The target is a DUF192 domain-containing protein from a Rhodospirillaceae bacterium.

Target sequence: MAKYVGKLFCLLGFLFGLTASPALSEVNFSQSQILIVSKSGTHKFTVDVASTAAQRQRGLMFRQEMAPDQGMLFDFGEEKLISMWMKNTLISLDILFVNKTGTILQIEHATIPMSLDSISGNAPALSVIELNAGVTKELGIFEGDQVLHDIFFQE

Starting binder sequence: DDEDEDIEELIEEIEKKIKRDEKLLIMLIIAYWKESRNGMDPESMIRILKFIREYMRRIRRLMKALKELLEEREKEKKKKEEEE

The two are predicted to dock like this:
């Protein structure tokens, strides 16, 4: 019993030290919830939040998969013309451009993985939401629908 | 007159915004009612209520702005009738 407890402590301490480092967490994303309200219903997603320039540049790069109820919320902090790309992005996405009140302005469906082409919003947006390709059509989410999150309706 | 055209364009723009915000407000109220019956978590319910309040506030501001533009348009019509 004491032999195995001692080995377990060393293993847990080693793994805990590697996974619990505050410096490594600086490149990670905090998680939040969004709601998307459509005629079809209210749709809940768990999103990683990209609010810093480094987080937004990283985005969903290198991810092999994403659960159907997951996504990423890019917060640009101010309304502006936003361009996105699929550099180093291995999964196809639906990309939603969203204004400062949470209204979906534009949806780019089923983007091409690894493409370096610009995907540009047609109007100033505060944020971008990236979901799995096809999710918006499957759930009946359309331009003009409403995203609910605390980043919206700020002065 | 460019000023007359600007007033009509502003009136049309505000009317469109009010109509769209009213649609969104109604959709949010329906969503609140449905999700309340479905037992959605309290944090999400509060978020829906916050957005209902924000759209109500914005609609009030837009209606005030519309009233002011309509009054300005009426004054310009009376001014032109007096000049004729």
């Amino acid at each position: 019993m004491a032999k195995y407890v001692g080995k377990l402590f060393c293993l847990l301490g080693f793994l805990f030290g590697l996974t619990a480092s505050p410096a490594l967490s600086e490149v990670n994303f905090s998680q939040s919830q969004i709601l998307i309200v459509s005629k079809s219903g209210t749709h809940k997603f768990t999103v990683d939040v990209a609010s810093t320039a480094a987080q937004r540049q990283r985005g969903l790069m290198f991810r092999q998969e994403m659960a159907p109820d997951q996504g990423m919320l890019f917060d640009f902090g101010e309304e502006k013309l936003i361009s996105m790309w699929m550099k180093n992005t291995l999964i196809s996405l639906d990309i939603l451009f969203v204004n400062k009140t949470g209204t979906i302005l534009q949806i780019e469906h089923a983007t091409i993985p690894m493409s370096l082409d610009s995907i540009s919003g047609n109007a100033p947006a505060l944020s971008v939401i990236e979901l799995n390709a096809g999710v918006t059509k499957e759930l009946g989410i359309f331009e003009g629908d409403q995203v609910l999150h605390d980043i919206f309706f700020q002065e | 007159d460019d000023e007359d055209e600007d007033i009509e364009e502003l009136i049309e723009e505000i009317e469109k915004k009010i109509k769209r915000d009213e649609k969104l407000l109604i959709m949010l109220i329906i969503a609140y009612w449905k999700e309340s019956r479905n037992g959605m978590d309290p944090e999400s319910m509060i978020r829906i209520l916050k957005f209902i309040r924000e759209y109500m506030r914005r609609i009030r501001r837009l209606m005030k702005a519309l009233k002011e533009l309509l009054e300005e348009r009426e004054k310009e019509k009376k001014k032109k009738e007096e000049e004729e």

All structures and binding effects described here are computed predictions, not experimental findings.

How do R20Q, L28F and M40L affect the thermodynamic favourability of binding? In the binder's first helix, R20 makes no lasting contact and L28 rests on target V37 and L148, while M40, in the loop, touches target L35.

Prediction: It goes down. F28 trades V37 for target Q146, L40 only grazes target T42, and binder Y55 loses its hydrogen bond to Q146. The larger ring may disturb its neighbours, though its effect is not isolated.

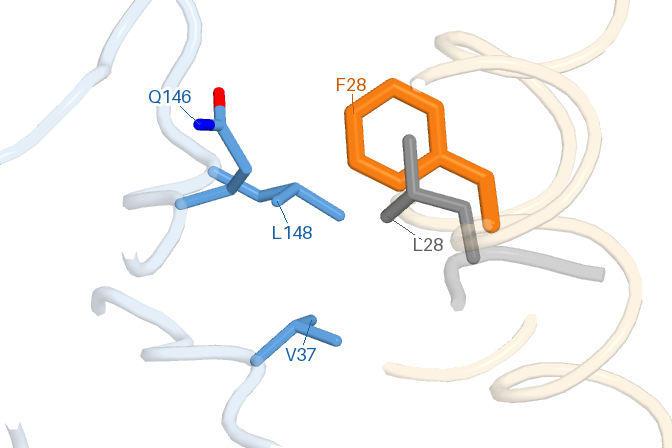
L28F near target V37, Q146 and L148, with the old side chain gray, the new one orange and target residues blue. Only one of the repeated predictions is pictured each time, with dashes for its possible hydrogen bonds; the text follows the consensus of the predictions, so the two can differ.

With E35D, R47L and F51H, would the binder hold the target more firmly? First-helix E35 hydrogen-bonds to target T42. In the second helix, R47 contacts target L148 and H149, bonds to the Q33 backbone and pairs with D150; F51 lies against target Q146, L148, H149, F152 and F153.

Prediction: Yes, more firmly. D35 keeps the T42 bond. L47 gives up arginine's polar links and nestles among target L35, L148 and H149. H51 retains the L148, F152 and F153 contacts and hydrogen-bonds to the H149 backbone, so this largely oily patch probably welcomes a ring that also satisfies a polar group. All three replacements carry forward into the best design so far.

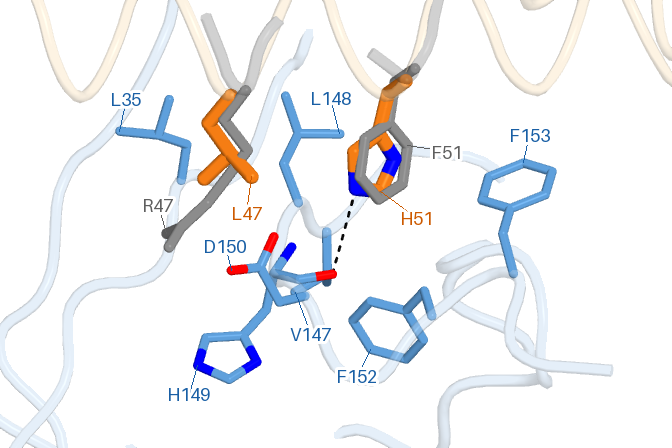
F51H and R47L beside target L35, L148, H149, D150, F152 and F153.

Would you expect L28H, D41T and L47F to loosen the hold? L28 and L47 both touch target L148, and loop residue D41 forms a salt bridge with target K44.

Prediction: Yes, it loosens greatly, and no reliable bound arrangement emerges. Rings may fit poorly where the leucines sat, and threonine cannot supply aspartate's charge.

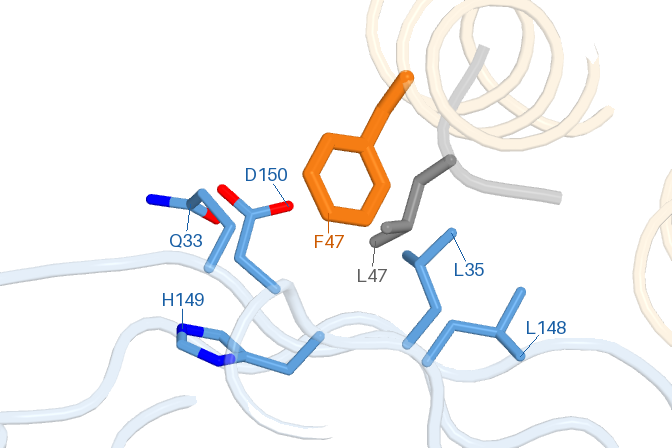
L47F with target L35, L148, H149 and D150.

What do L47A and R58W do to the favourability of binding? L47 sits among target L35, L148 and H149, while second-helix R58 just brushes target T101 and F153.

Prediction: It goes down. W58 spreads over target K100, T101 and F153, but A47 hardly reaches L35 and L148, and binder H51 exchanges its H149 bond for others. Extra contact at the edge apparently cannot offset a gap in the centre.

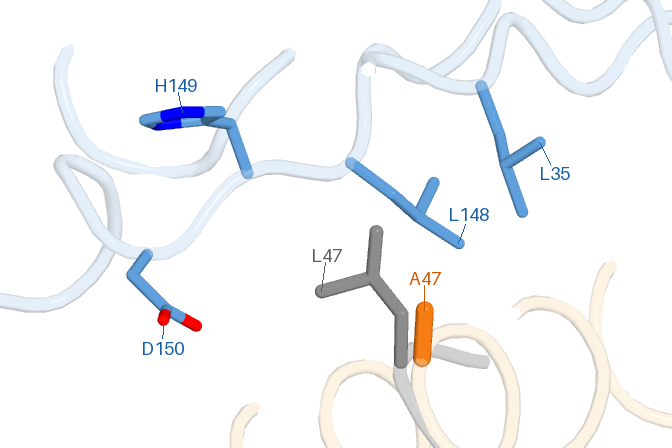
L47A with target L35, L148, H149 and D150.

Had D35T and S44N been made, would the grip be firmer? Binder D35 hydrogen-bonds to target T42, and binder S44, early in the second helix, touches target L35.

Prediction: No, far less firm, with no dependable placement on the target. Asparagine may crowd a spot that suits little serine, or threonine may miss the T42 bond.

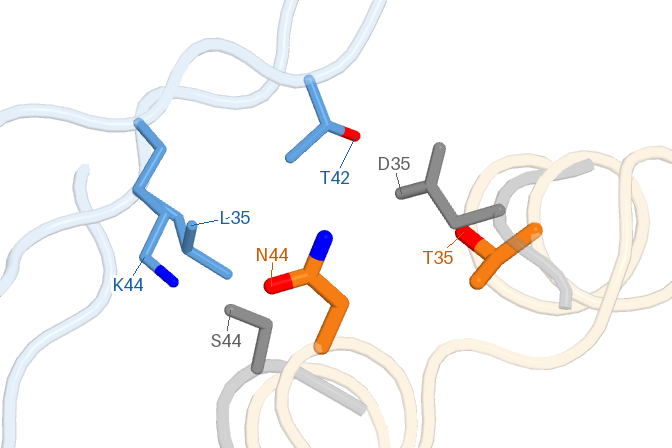
S44N and D35T, laid onto the earlier design's pose, near target L35, T42 and K44.

Should M40Y, L47F and H51I loosen the hold? M40 now touches target T42, L47 covers target L35 and L148, and H51 bonds to the target's H149 backbone.

Prediction: Yes, severely, leaving the binder's position uncertain. Isoleucine's side chain cannot make that hydrogen bond, and phenylalanine again may be too bulky at 47.

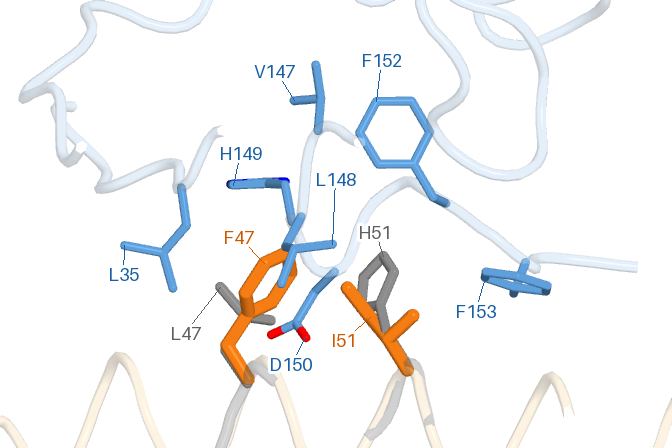
H51I and L47F, laid onto the earlier design's pose, near target L35, L148, H149, F152 and F153.

How does the favourability of binding respond to Y55F and R58M? Second-helix Y55 hydrogen-bonds to target T101 and Q146 and leans on Q146 and F153; R58 skims T101 and F153.

Prediction: It is about the same. F55 keeps the ring contacts without the hydrogen bonds, and M58 settles against T101 and F153. Either the hydroxyl adds little or methionine compensates. Neither replacement is kept.

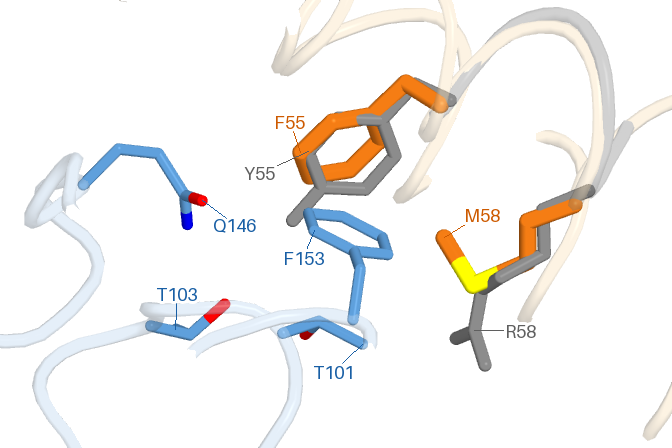
Y55F and R58M with target T101, T103, Q146 and F153.

Would M27I, L47E and E54K make the binder hold more firmly? First-helix M27 touches target V37 and Q146, L47 lies on target L35, L148 and H149, and second-helix E54 meets target F153.

Prediction: No, much less firmly. The binder shifts and I27 scarcely reaches V37. K54 gains a salt bridge to target D150, but E47 puts a negative charge near that same aspartate and loses L148 and H149. Repulsion and lost hydrophobic contact probably outweigh the new pairing.

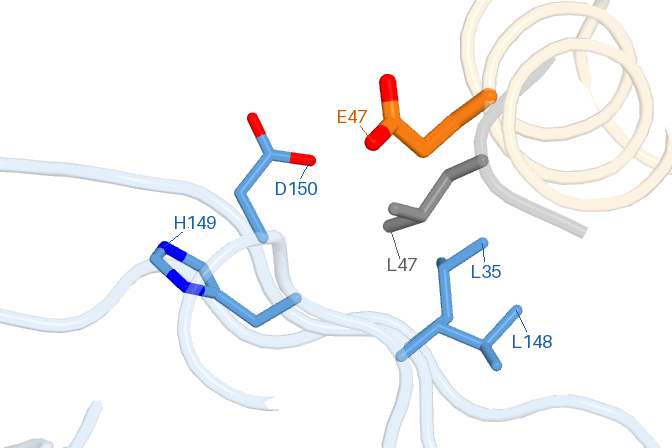
L47E with target L35, L148, H149 and D150.

Would you expect D41Q, Y55W and R58H to weaken the hold? D41 pairs with target K44, Y55 bonds to target T101 and Q146, and R58 lightly touches target T101 and F153.

Prediction: Yes, it weakens greatly. The binder moves elsewhere, with W55 against target F62, Q64 and L90, H58 against Q64, and Q41 grazing target A20. Losing the salt bridge or enlarging the ring may make the original site untenable.

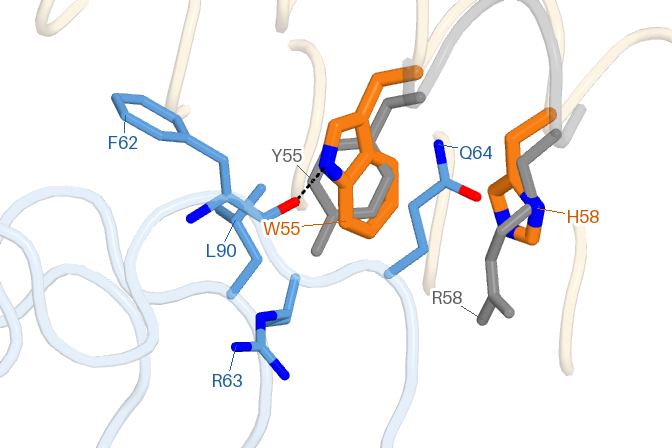
Y55W and R58H, with the old binder laid onto the new pose, near target F62, R63, Q64 and L90.

How is the favourability of binding affected by H51M, Y55F and R58Q? H51 touches target L148, F152 and F153 and bonds to the H149 backbone; Y55 and R58 lie by target T101 and F153.

Prediction: It drops sharply, and no trustworthy complex forms. Since Y55F was tolerated alongside R58M, suspicion falls mainly on losing histidine's ring and hydrogen bond, though R58Q may contribute.

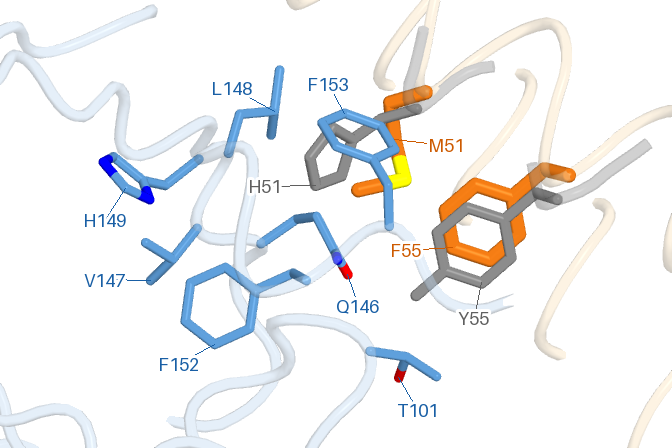
H51M and Y55F with target T101, Q146, L148, H149, F152 and F153.

Given L28Q, M40L and E54D, would the binder cling more firmly? L28 rests on target V37 and L148, M40 on target T42, and E54 on target F153.

Prediction: No, far less firmly. D54 still touches F153, but Q28 makes only glancing contact with target Q146 and L148, L40 has no steady partner, and binder H51 loses its backbone bond. Polar glutamine is probably a poor cover for the oily surface under leucine.

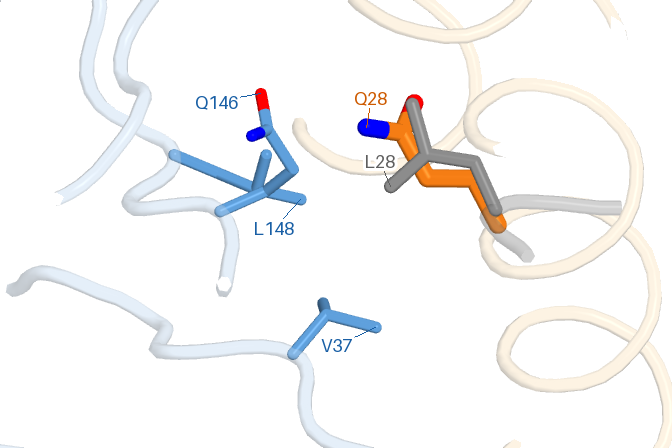
L28Q with target V37, Q146 and L148.

Do L28Y and H51F loosen the hold? L28 touches target V37 and L148, and H51 combines ring contacts with its bond to the target's H149 backbone.

Prediction: Yes, greatly. Restored F51 meets target L148, F152 and F153 but lacks the bond. Y28 leaves V37 for target Q146, and binder Y55 loses hold of Q146. This echoes L28F, suggesting that a large ring at 28 competes with Y55 for space.

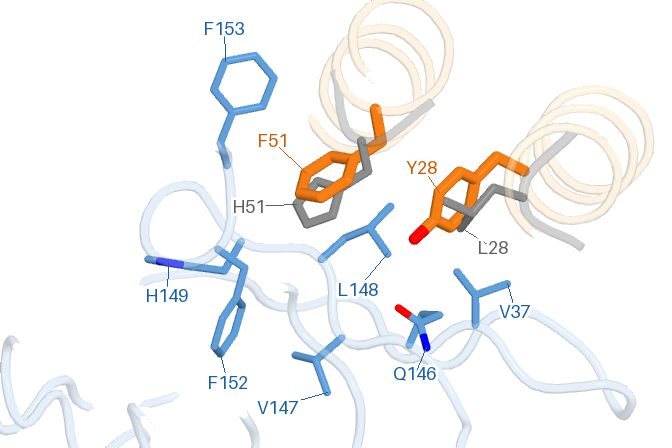
H51F and L28Y with target V37, Q146, L148, H149, F152 and F153.

What happens to the favourability of binding with L28R, S44N and Y55E? L28 covers target V37 and L148, S44 touches target L35, and Y55 lies against target Q146 and F153.

Prediction: It falls steeply, with no credible binding position. Charges replace two side chains that cover hydrophobic surface, which is probably costly, and S44N is again a suspect.

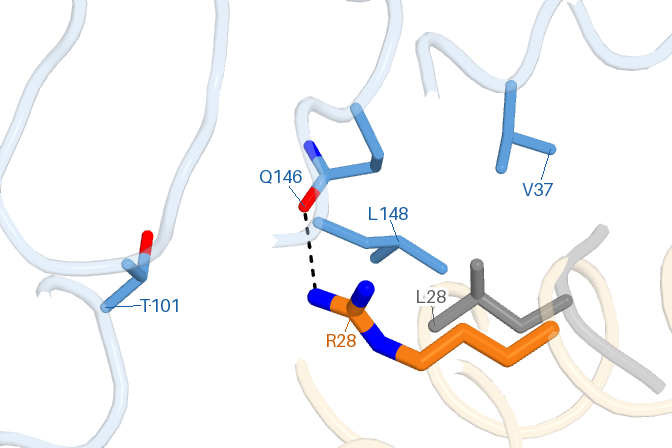
L28R with target V37, T101, Q146 and L148.

Had P42K, S44D and Y55H been made, would the hold be firmer? Binder P42, at the start of the second helix, has no steady contact; S44 touches target L35, and Y55 bonds to target T101 and Q146.

Prediction: No, less firm. K42 stays clear of the target, D44 adds a salt bridge to target K44, and H55 keeps the Q146 bond and F153 contact but loses T101. That loss, a charge beside oily L35, or removing a helix-starting proline could be responsible.

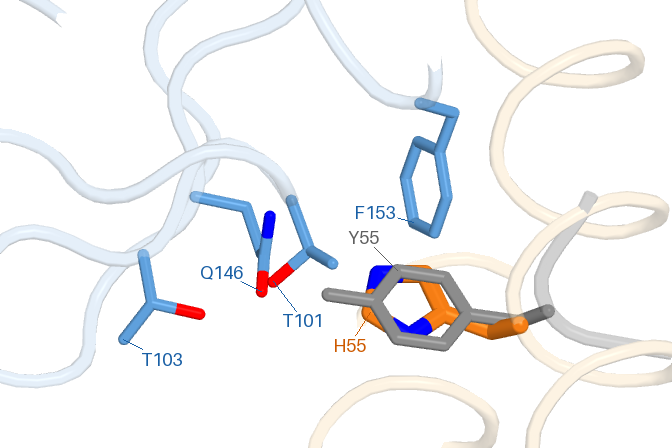
Y55H with target T101, T103, Q146 and F153.

Would you expect S44T, L47M and K50V to slacken the grip? S44 touches target L35, L47 also reaches target L148 and H149, and second-helix K50 forms a salt bridge with target D150.

Prediction: Yes, it slackens greatly. T44 keeps L35, but M47 contacts target Q33 and L35 while abandoning L148 and H149, and V50 has no lasting partner. Binder I48 also loses L35. Hydrophobicity alone seems insufficient at 47, though the lost salt bridge may matter as much.

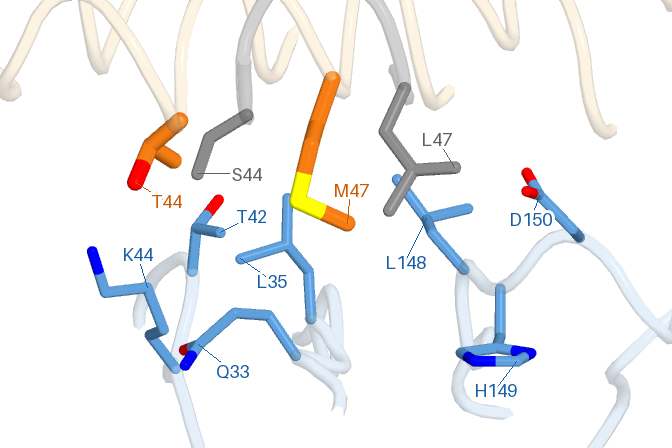
L47M and S44T with target Q33, L35, K44, L148, H149 and D150.

How do L24A and E54A affect the favourability of binding? First-helix L24 touches target Q146, and E54 lies against target F153.

Prediction: It goes up. Both alanines keep those contacts, while binder L28 gains Q146, A31 gains target V37, and Y55 lies closer against target T101. Small, helix-favouring side chains may let the binder settle in, and removing glutamate may ease repulsion from target D150. Both replacements join the best design so far, their separate shares unknown.

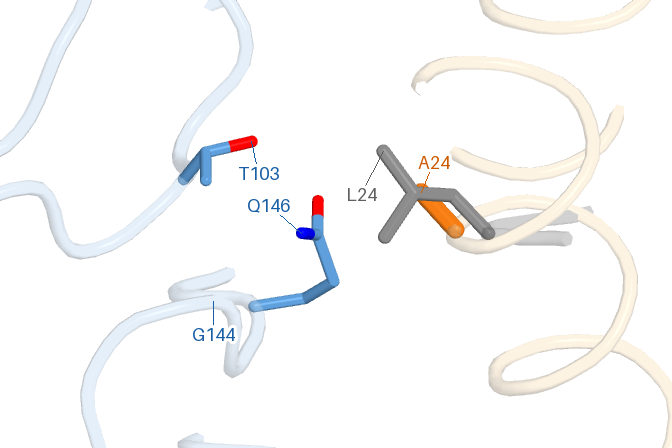
L24A with target T103, G144 and Q146.

With Y55H, R58Y and A65F, would the binder hold on more firmly? Y55 bonds to target T101, T103 and Q146; R58 touches T101 close to the like-charged target K100; and A65, further along the helix, makes no steady contact.

Prediction: No, about as firmly as before. H55 bonds to the T101 backbone and Q146, Y58 covers K100, T101 and target F153, and F65 remains free. Relieving repulsion at 58 may balance the smaller ring at 55. None of these is kept.

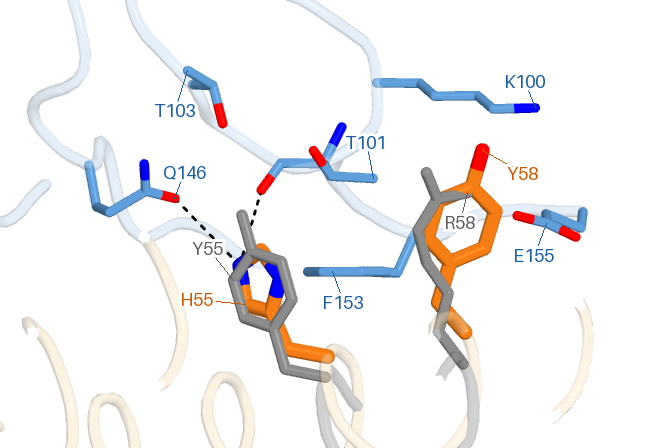
Y55H and R58Y with target K100, T101, T103, Q146 and F153.

Should A31M, A54E and R58H loosen the hold? First-helix A31 touches target V37, A54 touches target F153, and R58 sits by target T101 and K100.

Prediction: Yes, it loosens. M31 extends to target G41, E54 keeps F153, and H58 meets T101 and F153. The contacts do not explain the decline, although restoring glutamate undoes part of the earlier successful pair.

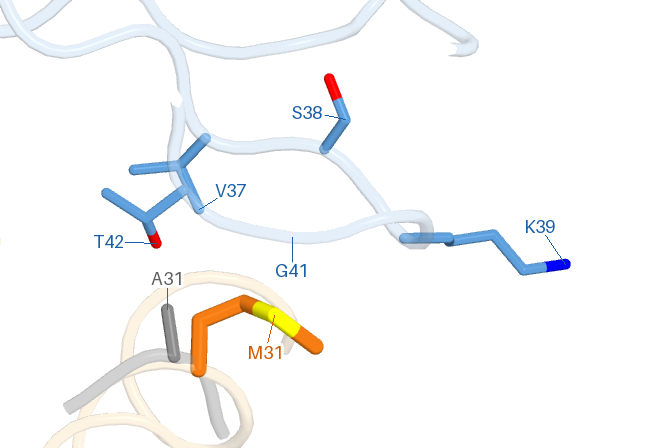
A31M with target V37, S38, G41 and T42.

The best design overall carries L24A, E35D, R47L, F51H and E54A, and is predicted to bind far better than the starting design.

Final binder sequence: DDEDEDIEELIEEIEKKIKRDEKALIMLIIAYWKDSRNGMDPESMILILKHIRAYMRRIRRLMKALKELLEEREKEKKKKEEEE

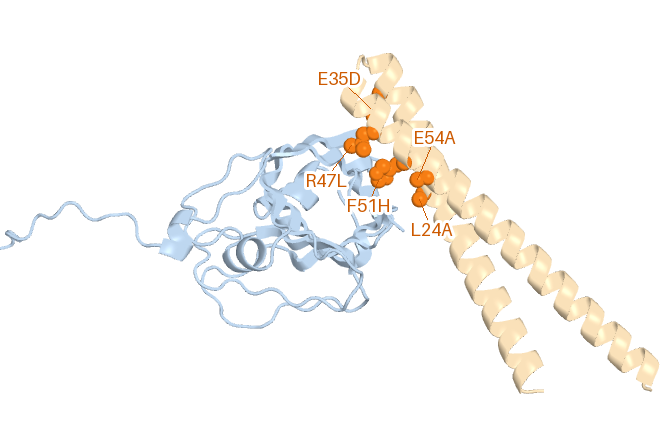
The whole final complex, with the target pale blue, the binder pale orange and side chains that differ from the start as orange spheres.

The predictions favour covering the target's hydrophobic strand residues L35, V37 and L148 with binder M27, L28, L47 and I48. Leucine fares best at 28 and 47, where variants with rings, polar groups or charges lose ground, as do those with alanine or methionine at 47. At 51 they favour histidine, which meets target F152 and F153 while bonding to the H149 backbone. Position 55 suits a moderate ring against target Q146 and F153: tyrosine is retained, and phenylalanine or histidine can be tolerated alongside certain changes at 58, itself a comparatively forgiving position.

Around this core, the predictions favour small side chains at binder 24, 31, 44 and 54, a hydrogen bond from binder D35 to target T42, and salt bridges from binder D41 to target K44 and binder K50 to target D150. Because replacements always came in groups, these preferences are inferences. The computed results argue against crowding the centre, placing negative charge near target D150, or trading central hydrophobic contact for additions at the rim.